Lecture notes: a nanobody against a DUF7079 domain protein

The target is a DUF7079 domain-containing protein from the bacterial family Burkholderiaceae, and the chain below may be only one domain of it. The binder is a nanobody, a single antibody domain that reaches its target mainly through three loops, CDR1, CDR2 and CDR3, with some help from the framework around them. Both chains are numbered sequentially from their first residue, so the nanobody numbers do not follow an antibody scheme.

Target sequence: MGHQIDQQARERIWTTMAEFFVDNRIDYDYQASKICVYPSKELKKIFFREVAPVCGPNALTAAPPIWLSFDDQTVIDEVRKLLLKRDASAFFRLRHELSVLYLRMTLNGIWQEVEKAITRQRGRATCA

Starting binder sequence: EVQLVESGGGLVQAGGSLRLSCVASGINVRISPLAWYRQPPGNERDWVATIIFDLLLYADSVKGRFTVSRDNAKNTLYLQMNSLEPEDTATYYCWDVIRDIWGQGTLVTVSS

Co-folded model of the target and the binder:
Amino acid sequence: MGHQIDQQARERIWTTMAEFFVDNRIDYDYQASKICVYPSKELKKIFFREVAPVCGPNALTAAPPIWLSFDDQTVIDEVRKLLLKRDASAFFRLRHELSVLYLRMTLNGIWQEVEKAITRQRGRATCA
Amino acid sequence: EVQLVESGGGLVQAGGSLRLSCVASGINVRISPLAWYRQPPGNERDWVATIIFDLLLYADSVKGRFTVSRDNAKNTLYLQMNSLEPEDTATYYCWDVIRDIWGQGTLVTVSS
Repeated sequence: MGHQIDQQARERIWTTMAEFFVDNRIDYDYQASKICVYPSKELKKIFFREVAPVCGPNALTAAPPIWLSFDDQTVIDEVRKLLLKRDASAFFRLRHELSVLYLRMTLNGIWQEVEKAITRQRGRATCA
Repeated sequence: EVQLVESGGGLVQAGGSLRLSCVASGINVRISPLAWYRQPPGNERDWVATIIFDLLLYADSVKGRFTVSRDNAKNTLYLQMNSLEPEDTATYYCWDVIRDIWGQGTLVTVSS
């Protein structure tokens, strides 16, 4: 499959993956069906390095679960802003690397469910 | 709300030791990713060390001399600084990595 995910596809991946960070009524198979055509290795990088830093921190608080319908354009804008800040300074690059390390330690369970769902969808002709 | 309060800074001779404390409120030091930074006079802040769960990371300039630890019961992060050199002179800050919250800093002056 393709190794380069263009920006339009990346934005669709971002908004799809944001849905894994709402409340506990996540339809993993439905969301995975939208992204199962892309390689799991690349999807894992996008999940932990791009989407989780934007959508994940509030899920790690002691507050009650926040279910929100993420606005697609807001997700896109916040991920773009994050990546621009990361590229703009050594400080934000270090903060981003530390955040990713922490998120890999705390959100791996969500990723495992996502990866299982992607695998299920690849066994079906519905991979969009 | 999250607050971080550093203490333990002061004047020390080269070769000496100090232990800095960072008392946290509003977060749990056991599970929150925390770091030490320092700002030498007239310079930008430099990363010193990070603790994430049991993972400890140190800048090359302090490896073997500085040790991070925590006391979960007191919700406090420590920086033990040994074999201090004049270039360690700086204001030392505790930083919550995820929340981007800094303490007020504590001044360490190492005399020759």

The site on the target is helical. Its residues are F91, L94, R95, L98, S99, L101, Y102, L103, M105 and T106. Most of this surface is greasy, with one strong positive charge at R95 and polar groups on S99, Y102 and T106.

In the modelled starting complex, CDR2 covers the stretch from L98 to T106. Binder T50 sits against L98, I52 against L101, Y102 and M105, F53 against Y102, M105 and T106, and L55 against L101 and M105. CDR3 gathers around R95: W95 lies on F91 and R95, D100 forms a salt bridge with R95, and the backbones of V97 and I98 both hydrogen-bond to it. P33 in CDR1 meets Y102, while framework residues Y37 and W102 rest on F91 and W47 on L94.

Everything here, structures and outcomes alike, was calculated by a model; nothing was measured at the bench. Each variant is compared with the baseline, meaning the best design so far, which at first is the starting binder.

The first variant is I31N/F53P. In the baseline, I31 in CDR1 only grazes target Y102, while F53 in CDR2 is in full contact with Y102, M105 and T106. Engagement of the target by the I31N/F53P variant is predicted to wane, so the baseline stays. The model gives no reliable placement for either new residue. Proline is smaller than phenylalanine and has no aromatic ring, which may cost contact with Y102 and M105, but the two substitutions cannot be separated here.

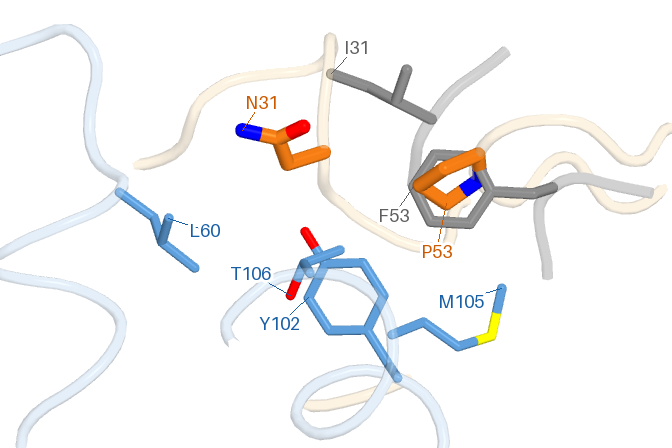
I31N and F53P in close-up, with target residues L60, Y102, M105 and T106. These views use one predicted model apiece and draw its polar contacts as dashes; the description keeps to bonds found in a majority of the models.

Next comes L55I. Binder L55, in CDR2, nestles against target L101 and M105, and isoleucine is an equally greasy side chain with a different branching. With L55I, the binder may well bind the target far less avidly, according to the prediction, and the baseline is kept. No dependable contacts can be read for I55. The two side chains are so alike in size and polarity that the contacts do not explain so large a drop.

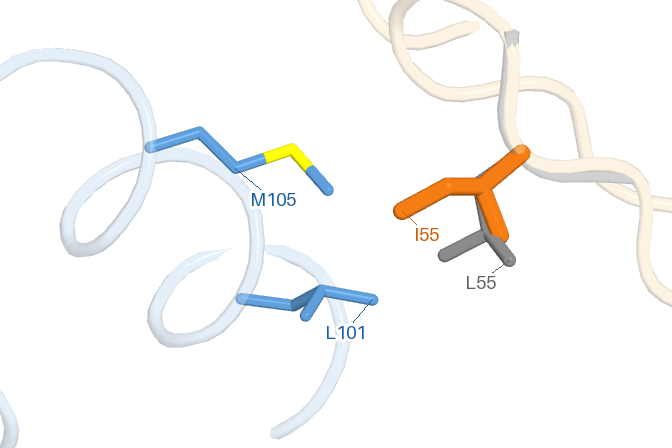
L55I laid onto the earlier design's pose, with target residues L101 and M105.

The T50Y variant puts a large aromatic side chain where a small polar one stood. Binder T50, in CDR2, touches target L98. For the log, T50Y: binder predicted to be looser than the baseline, which is therefore unchanged. The position of Y50 is not resolved with any certainty. A plausible reason is bulk, since tyrosine needs much more room than threonine.

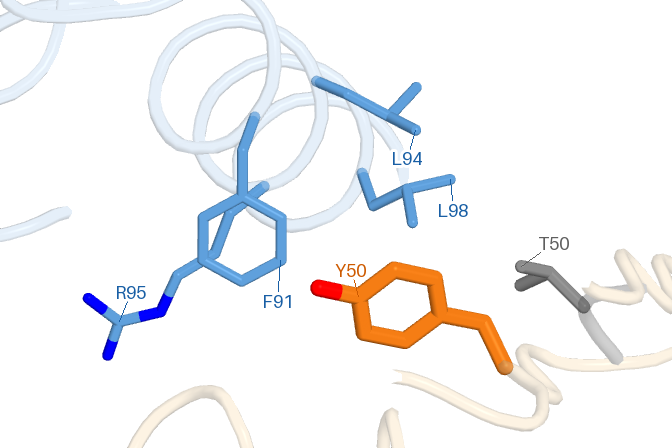
T50Y in close-up, with target residues F91, L94, R95 and L98.

W95R moves to CDR3. Binder W95 lies against target F91 and R95, and the substitution exchanges its broad aromatic surface for a positive charge. Summary for W95R: a large predicted setback, and the baseline stands. The model cannot settle where R95 of the binder goes. Two positive charges, one on each chain, would be expected to repel each other, and the aromatic surface facing F91 is gone as well.

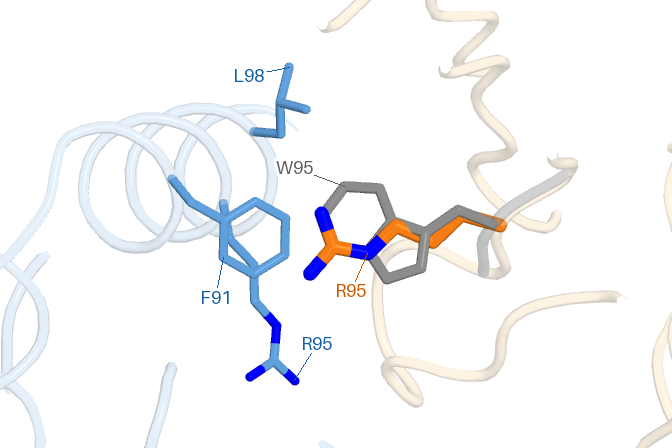
W95R laid onto the earlier design's pose, with target residues F91, R95 and L98.

L55W returns to the CDR2 position that rests on target L101 and M105, this time with a much larger aromatic side chain in place of leucine. Engagement of the target by the L55W variant is predicted to weaken, and the baseline is not replaced. W55 has no well-defined place in the model. Tryptophan is greasy enough for this surface, so its size is the likelier problem.

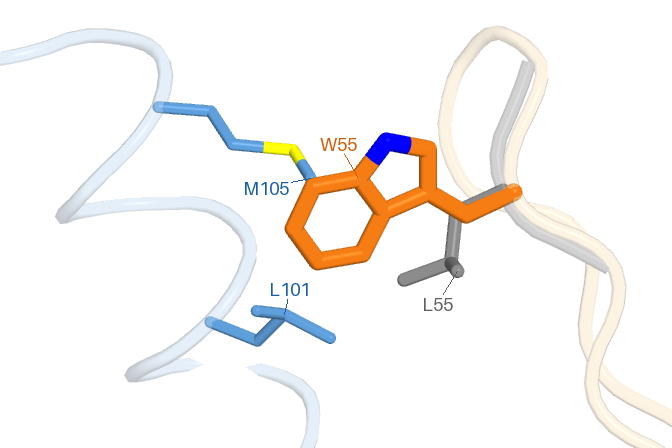
L55W laid onto the earlier design's pose, with target residues L101 and M105.

F53G takes the side chain away from a residue that contacts target Y102, M105 and T106. With F53G, the binder may well bind the target less avidly, by the model's estimate, and the baseline carries on. No firm contacts are assigned to G53. Here F53 is changed alone, so the result supports the idea that the aromatic side chain contributes: glycine has nothing to offer those three residues.

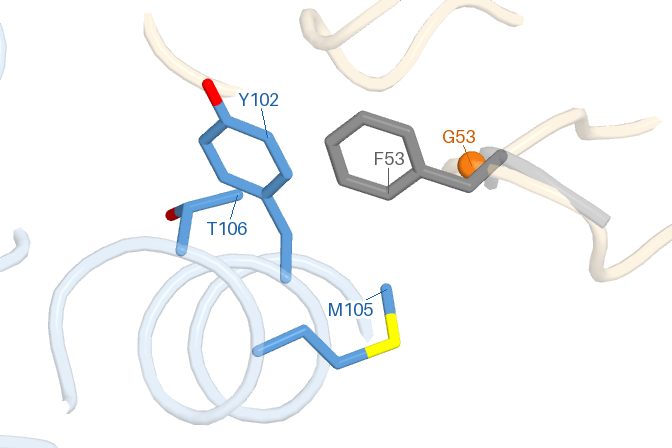
F53G in close-up, with target residues Y102, M105 and T106.

L57T works at the far end of CDR2, where binder L57 makes only light contact with target L98 and L101. Threonine is smaller and more polar. For the log, L57T: binder predicted to be much looser than the baseline, which stays in place. T57 cannot be placed with confidence. Losing greasy surface beside two leucines points in the right direction, though such light contacts hardly account for the size of the effect.

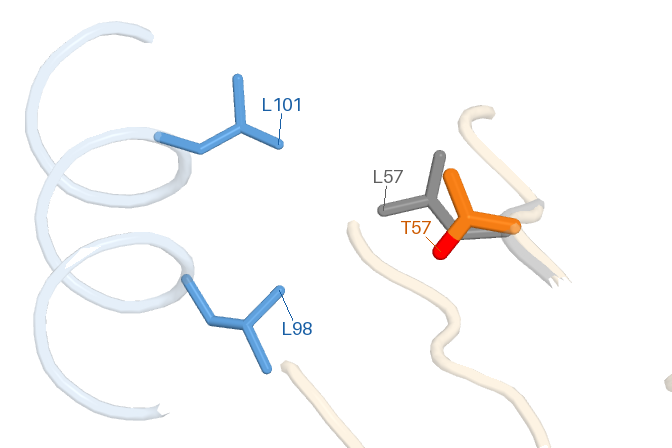
L57T laid onto the earlier design's pose, with target residues L98 and L101.

I52P changes a residue in the middle of CDR2. Binder I52 reaches target L101, Y102 and M105, more than most of its neighbors do. Summary for I52P: a predicted setback, with no change of baseline. The contacts of P52 are left undetermined. Proline is smaller than isoleucine and restricts the backbone, so it may both lose greasy contact and disturb the loop.

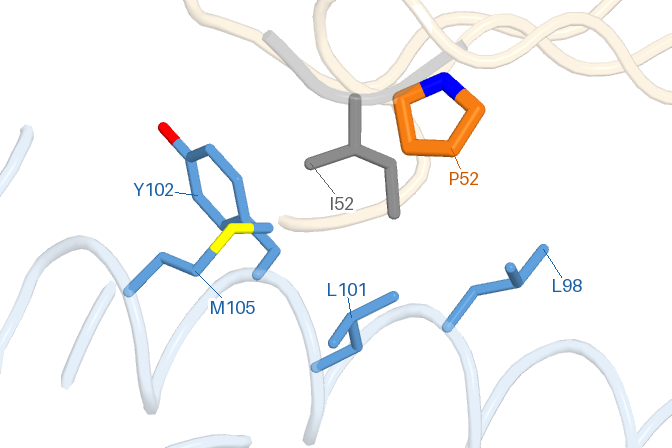
I52P in close-up, with target residues L98, L101, Y102 and M105.

S32A/L56T pairs a CDR1 residue with a CDR2 residue. Neither S32 nor L56 keeps a steady contact with the target in the baseline. Engagement of the target by the S32A/L56T variant is nonetheless predicted to decline, and the baseline remains. The model is unsure of both new side chains. Since neither original residue was touching the target, the contacts give no explanation, and the pair does not show which substitution matters.

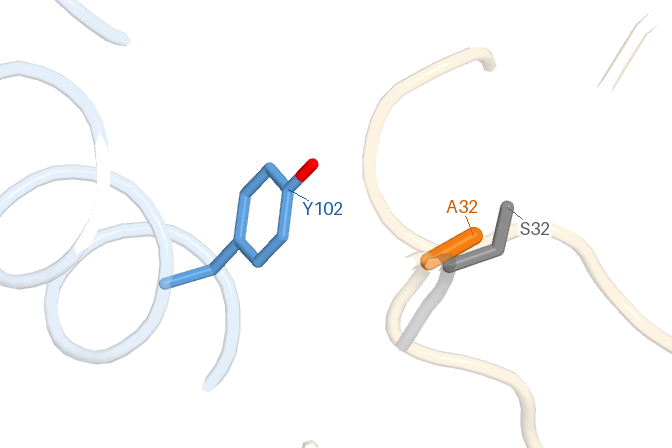
S32A in close-up, with target residue Y102.

R30K/P33V makes two changes in CDR1. Binder R30 has no steady target contact, and lysine keeps its positive charge; P33 sits against target Y102. With R30K/P33V, the binder may well bind the target less avidly, the model suggests, so the baseline holds. Neither K30 nor V33 gets a trustworthy position. Replacing P33 could disturb the contact with Y102, but that is only a guess while the two changes travel together.

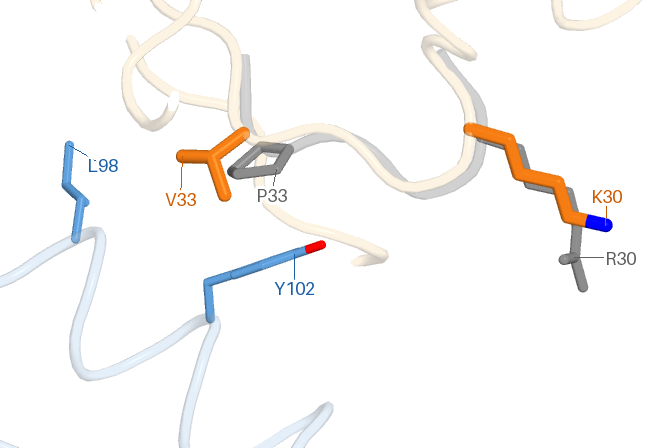
R30K and P33V in close-up, with target residues L98 and Y102.

D100H alters the charged contact in CDR3. Binder D100 packs against target R95 and forms a salt bridge with it. Histidine brings a ring but no negative charge. For the log, D100H: binder predicted to be much looser than the baseline, which is retained. H100 has no settled contacts in the model. The simplest inference is that R95 loses its opposite charge.

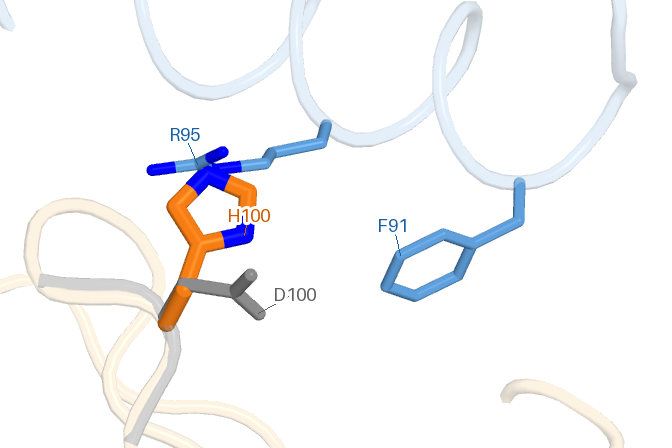
D100H laid onto the earlier design's pose, with target residues F91 and R95.

S32A/L55I combines two substitutions already met, now in each other's company. Binder S32 has no steady target contact, and L55 rests on target L101 and M105. Summary for S32A/L55I: a predicted improvement, and this variant becomes the new baseline. I55 keeps the contacts with L101 and M105, while A32 still makes no steady contact of its own. Elsewhere, the backbone of I31 gains a hydrogen bond to target Y102, and I98 gains contact with target P57. L55I alone did far worse, so the benefit seems to depend on having A32 alongside it, though the contacts do not show how.

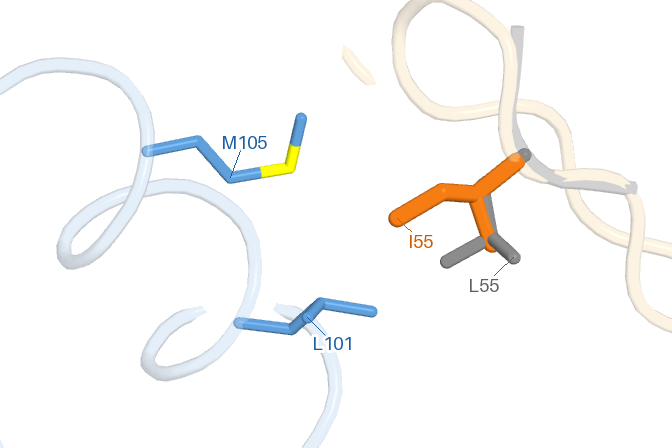
L55I in close-up, with target residues L101 and M105.

T50R, built on the new baseline, puts a long, positively charged side chain where T50 touches target L98. Engagement of the target by the T50R variant is predicted to fall sharply, and the baseline stays as it is. R50 is not positioned reliably. A charge set against a leucine is a poor match, and the target already carries a positive charge nearby at R95.

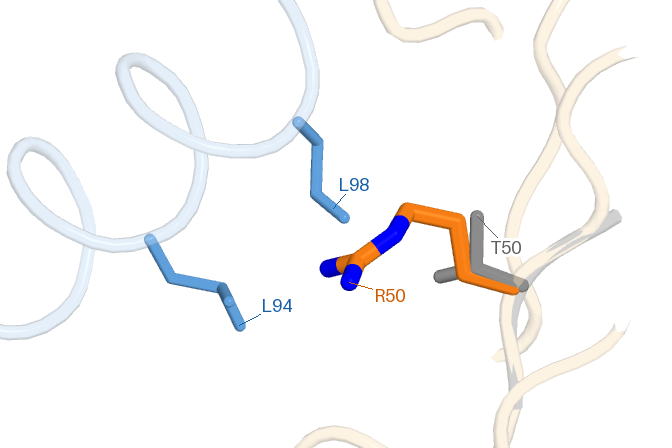
T50R laid onto the earlier design's pose, with target residues L94 and L98.

V29I is a modest change in CDR1, adding a little greasy bulk at a residue with no steady target contact. With V29I, the binder may well bind the target far less avidly, again as a prediction, and the baseline is kept. No clear contacts emerge for I29. With nothing touching the target at this position beforehand, the interface offers no reason for the loss.

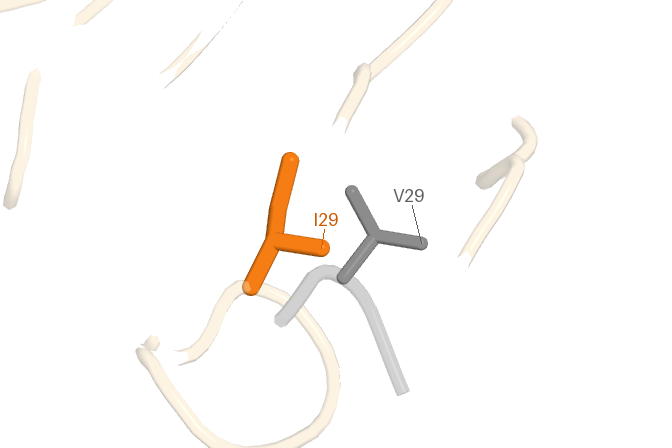
V29I in close-up, with no target residue near enough to be drawn.

F53Y keeps the aromatic ring at position 53 and adds a hydroxyl. In the baseline, F53 packs against target Y102, M105 and T106. For the log, F53Y: binder predicted to be tighter than the baseline, whose place it now takes. Y53 still covers Y102 and M105, and it now hydrogen-bonds to T106. The hydrogen bond of I31 to Y102 and the contact of I98 with P57 both disappear, so the gain comes despite those losses. A polar group meeting polar T106 is the likely reason.

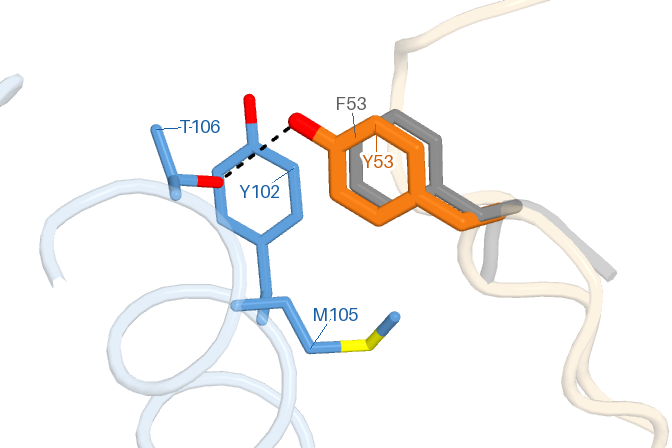
F53Y in close-up, with target residues Y102, M105 and T106.

I31L/L57P changes two residues with light contacts: binder I31 grazes target Y102, and L57 brushes L98 and L101. Leucine is close to isoleucine in character, whereas proline is a larger departure from leucine. Summary for I31L/L57P: a large predicted setback, leaving the baseline as it was. Neither L31 nor P57 of the binder finds a stable place in the model. Proline's effect on the loop is a reasonable suspect, but the pair leaves the cause open.

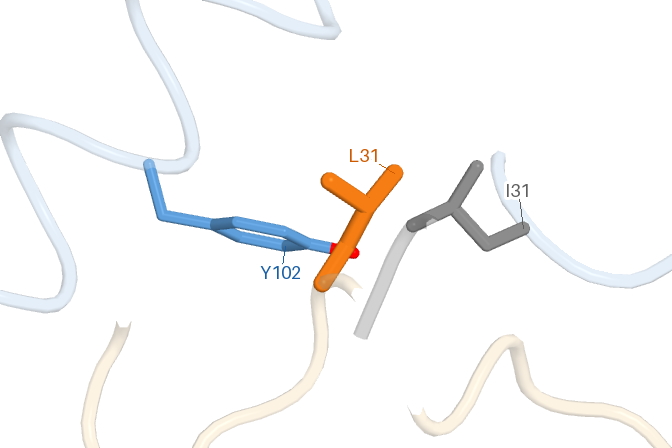
I31L in close-up, with target residue Y102.

W95Y revisits the CDR3 residue that lies on target F91 and R95, replacing one aromatic side chain with a smaller one that carries a hydroxyl. Engagement of the target by the W95Y variant is predicted to strengthen, and it becomes the baseline. Y95 stays packed on F91 and now hydrogen-bonds to R95. Keeping the ring for F91 while offering a polar group to R95 probably suits this spot.

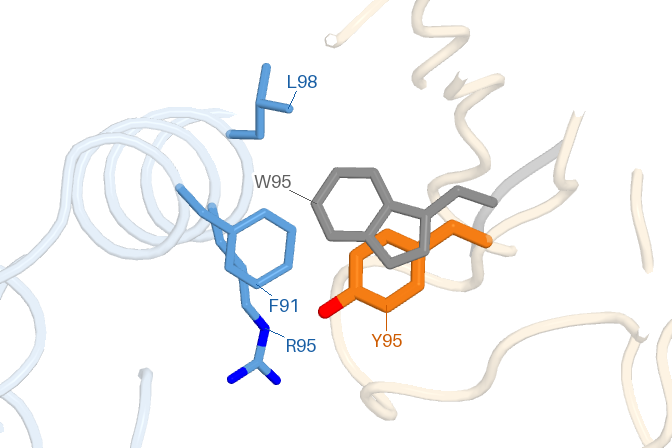
W95Y in close-up, with target residues F91, R95 and L98.

That last variant is the best design overall. It differs from the starting binder by S32A, F53Y, L55I and W95Y, and it is predicted to bind far better than the start.

Final binder sequence: EVQLVESGGGLVQAGGSLRLSCVASGINVRIAPLAWYRQPPGNERDWVATIIYDILLYADSVKGRFTVSRDNAKNTLYLQMNSLEPEDTATYYCYDVIRDIWGQGTLVTVSS

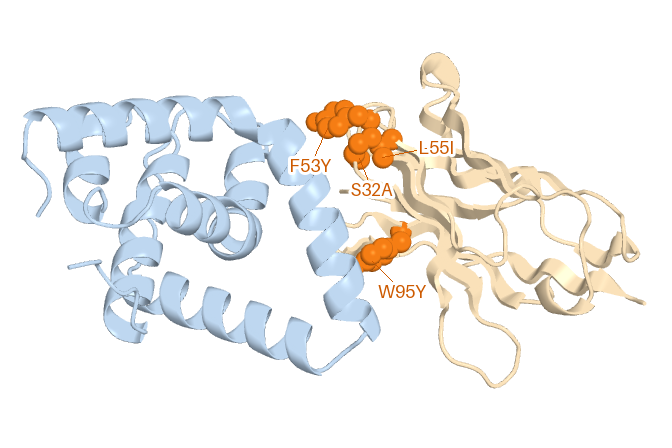
The whole final complex, with the target in pale blue, the binder in pale orange and the side chains that differ from the start as orange spheres.

What does this target want from a binder? The predictions favor a greasy CDR2 surface over L98, L101, Y102 and M105, with polar groups only where the target can answer them. Position 53 is best served by an aromatic side chain, and tyrosine adds a hydrogen bond to T106; glycine does worse. Position 55 wants a mid-sized greasy side chain: tryptophan does worse, and isoleucine does well only together with A32. Position 52 favors isoleucine over proline, and position 57 favors leucine over threonine. Position 50 favors small threonine, since both tyrosine and arginine lose.

Around R95, the predictions favor an aromatic side chain at position 95, with tyrosine ahead of tryptophan, and an acid at position 100. The backbones of V97 and I98 also hydrogen-bond to R95. Y37, W47 and W102 support the edge at F91 and L94, but they were never varied, so their importance is untested.

What to avoid is a positive charge at position 50 or 95, proline at position 52, and the loss of the acid at position 100. CDR1 calls for more caution. P33 meets Y102, yet it was changed only alongside R30, and V29I is predicted to hurt without any contact to explain it. A residue that does not touch the target can still matter, and a substitution that fails alone can succeed in different company.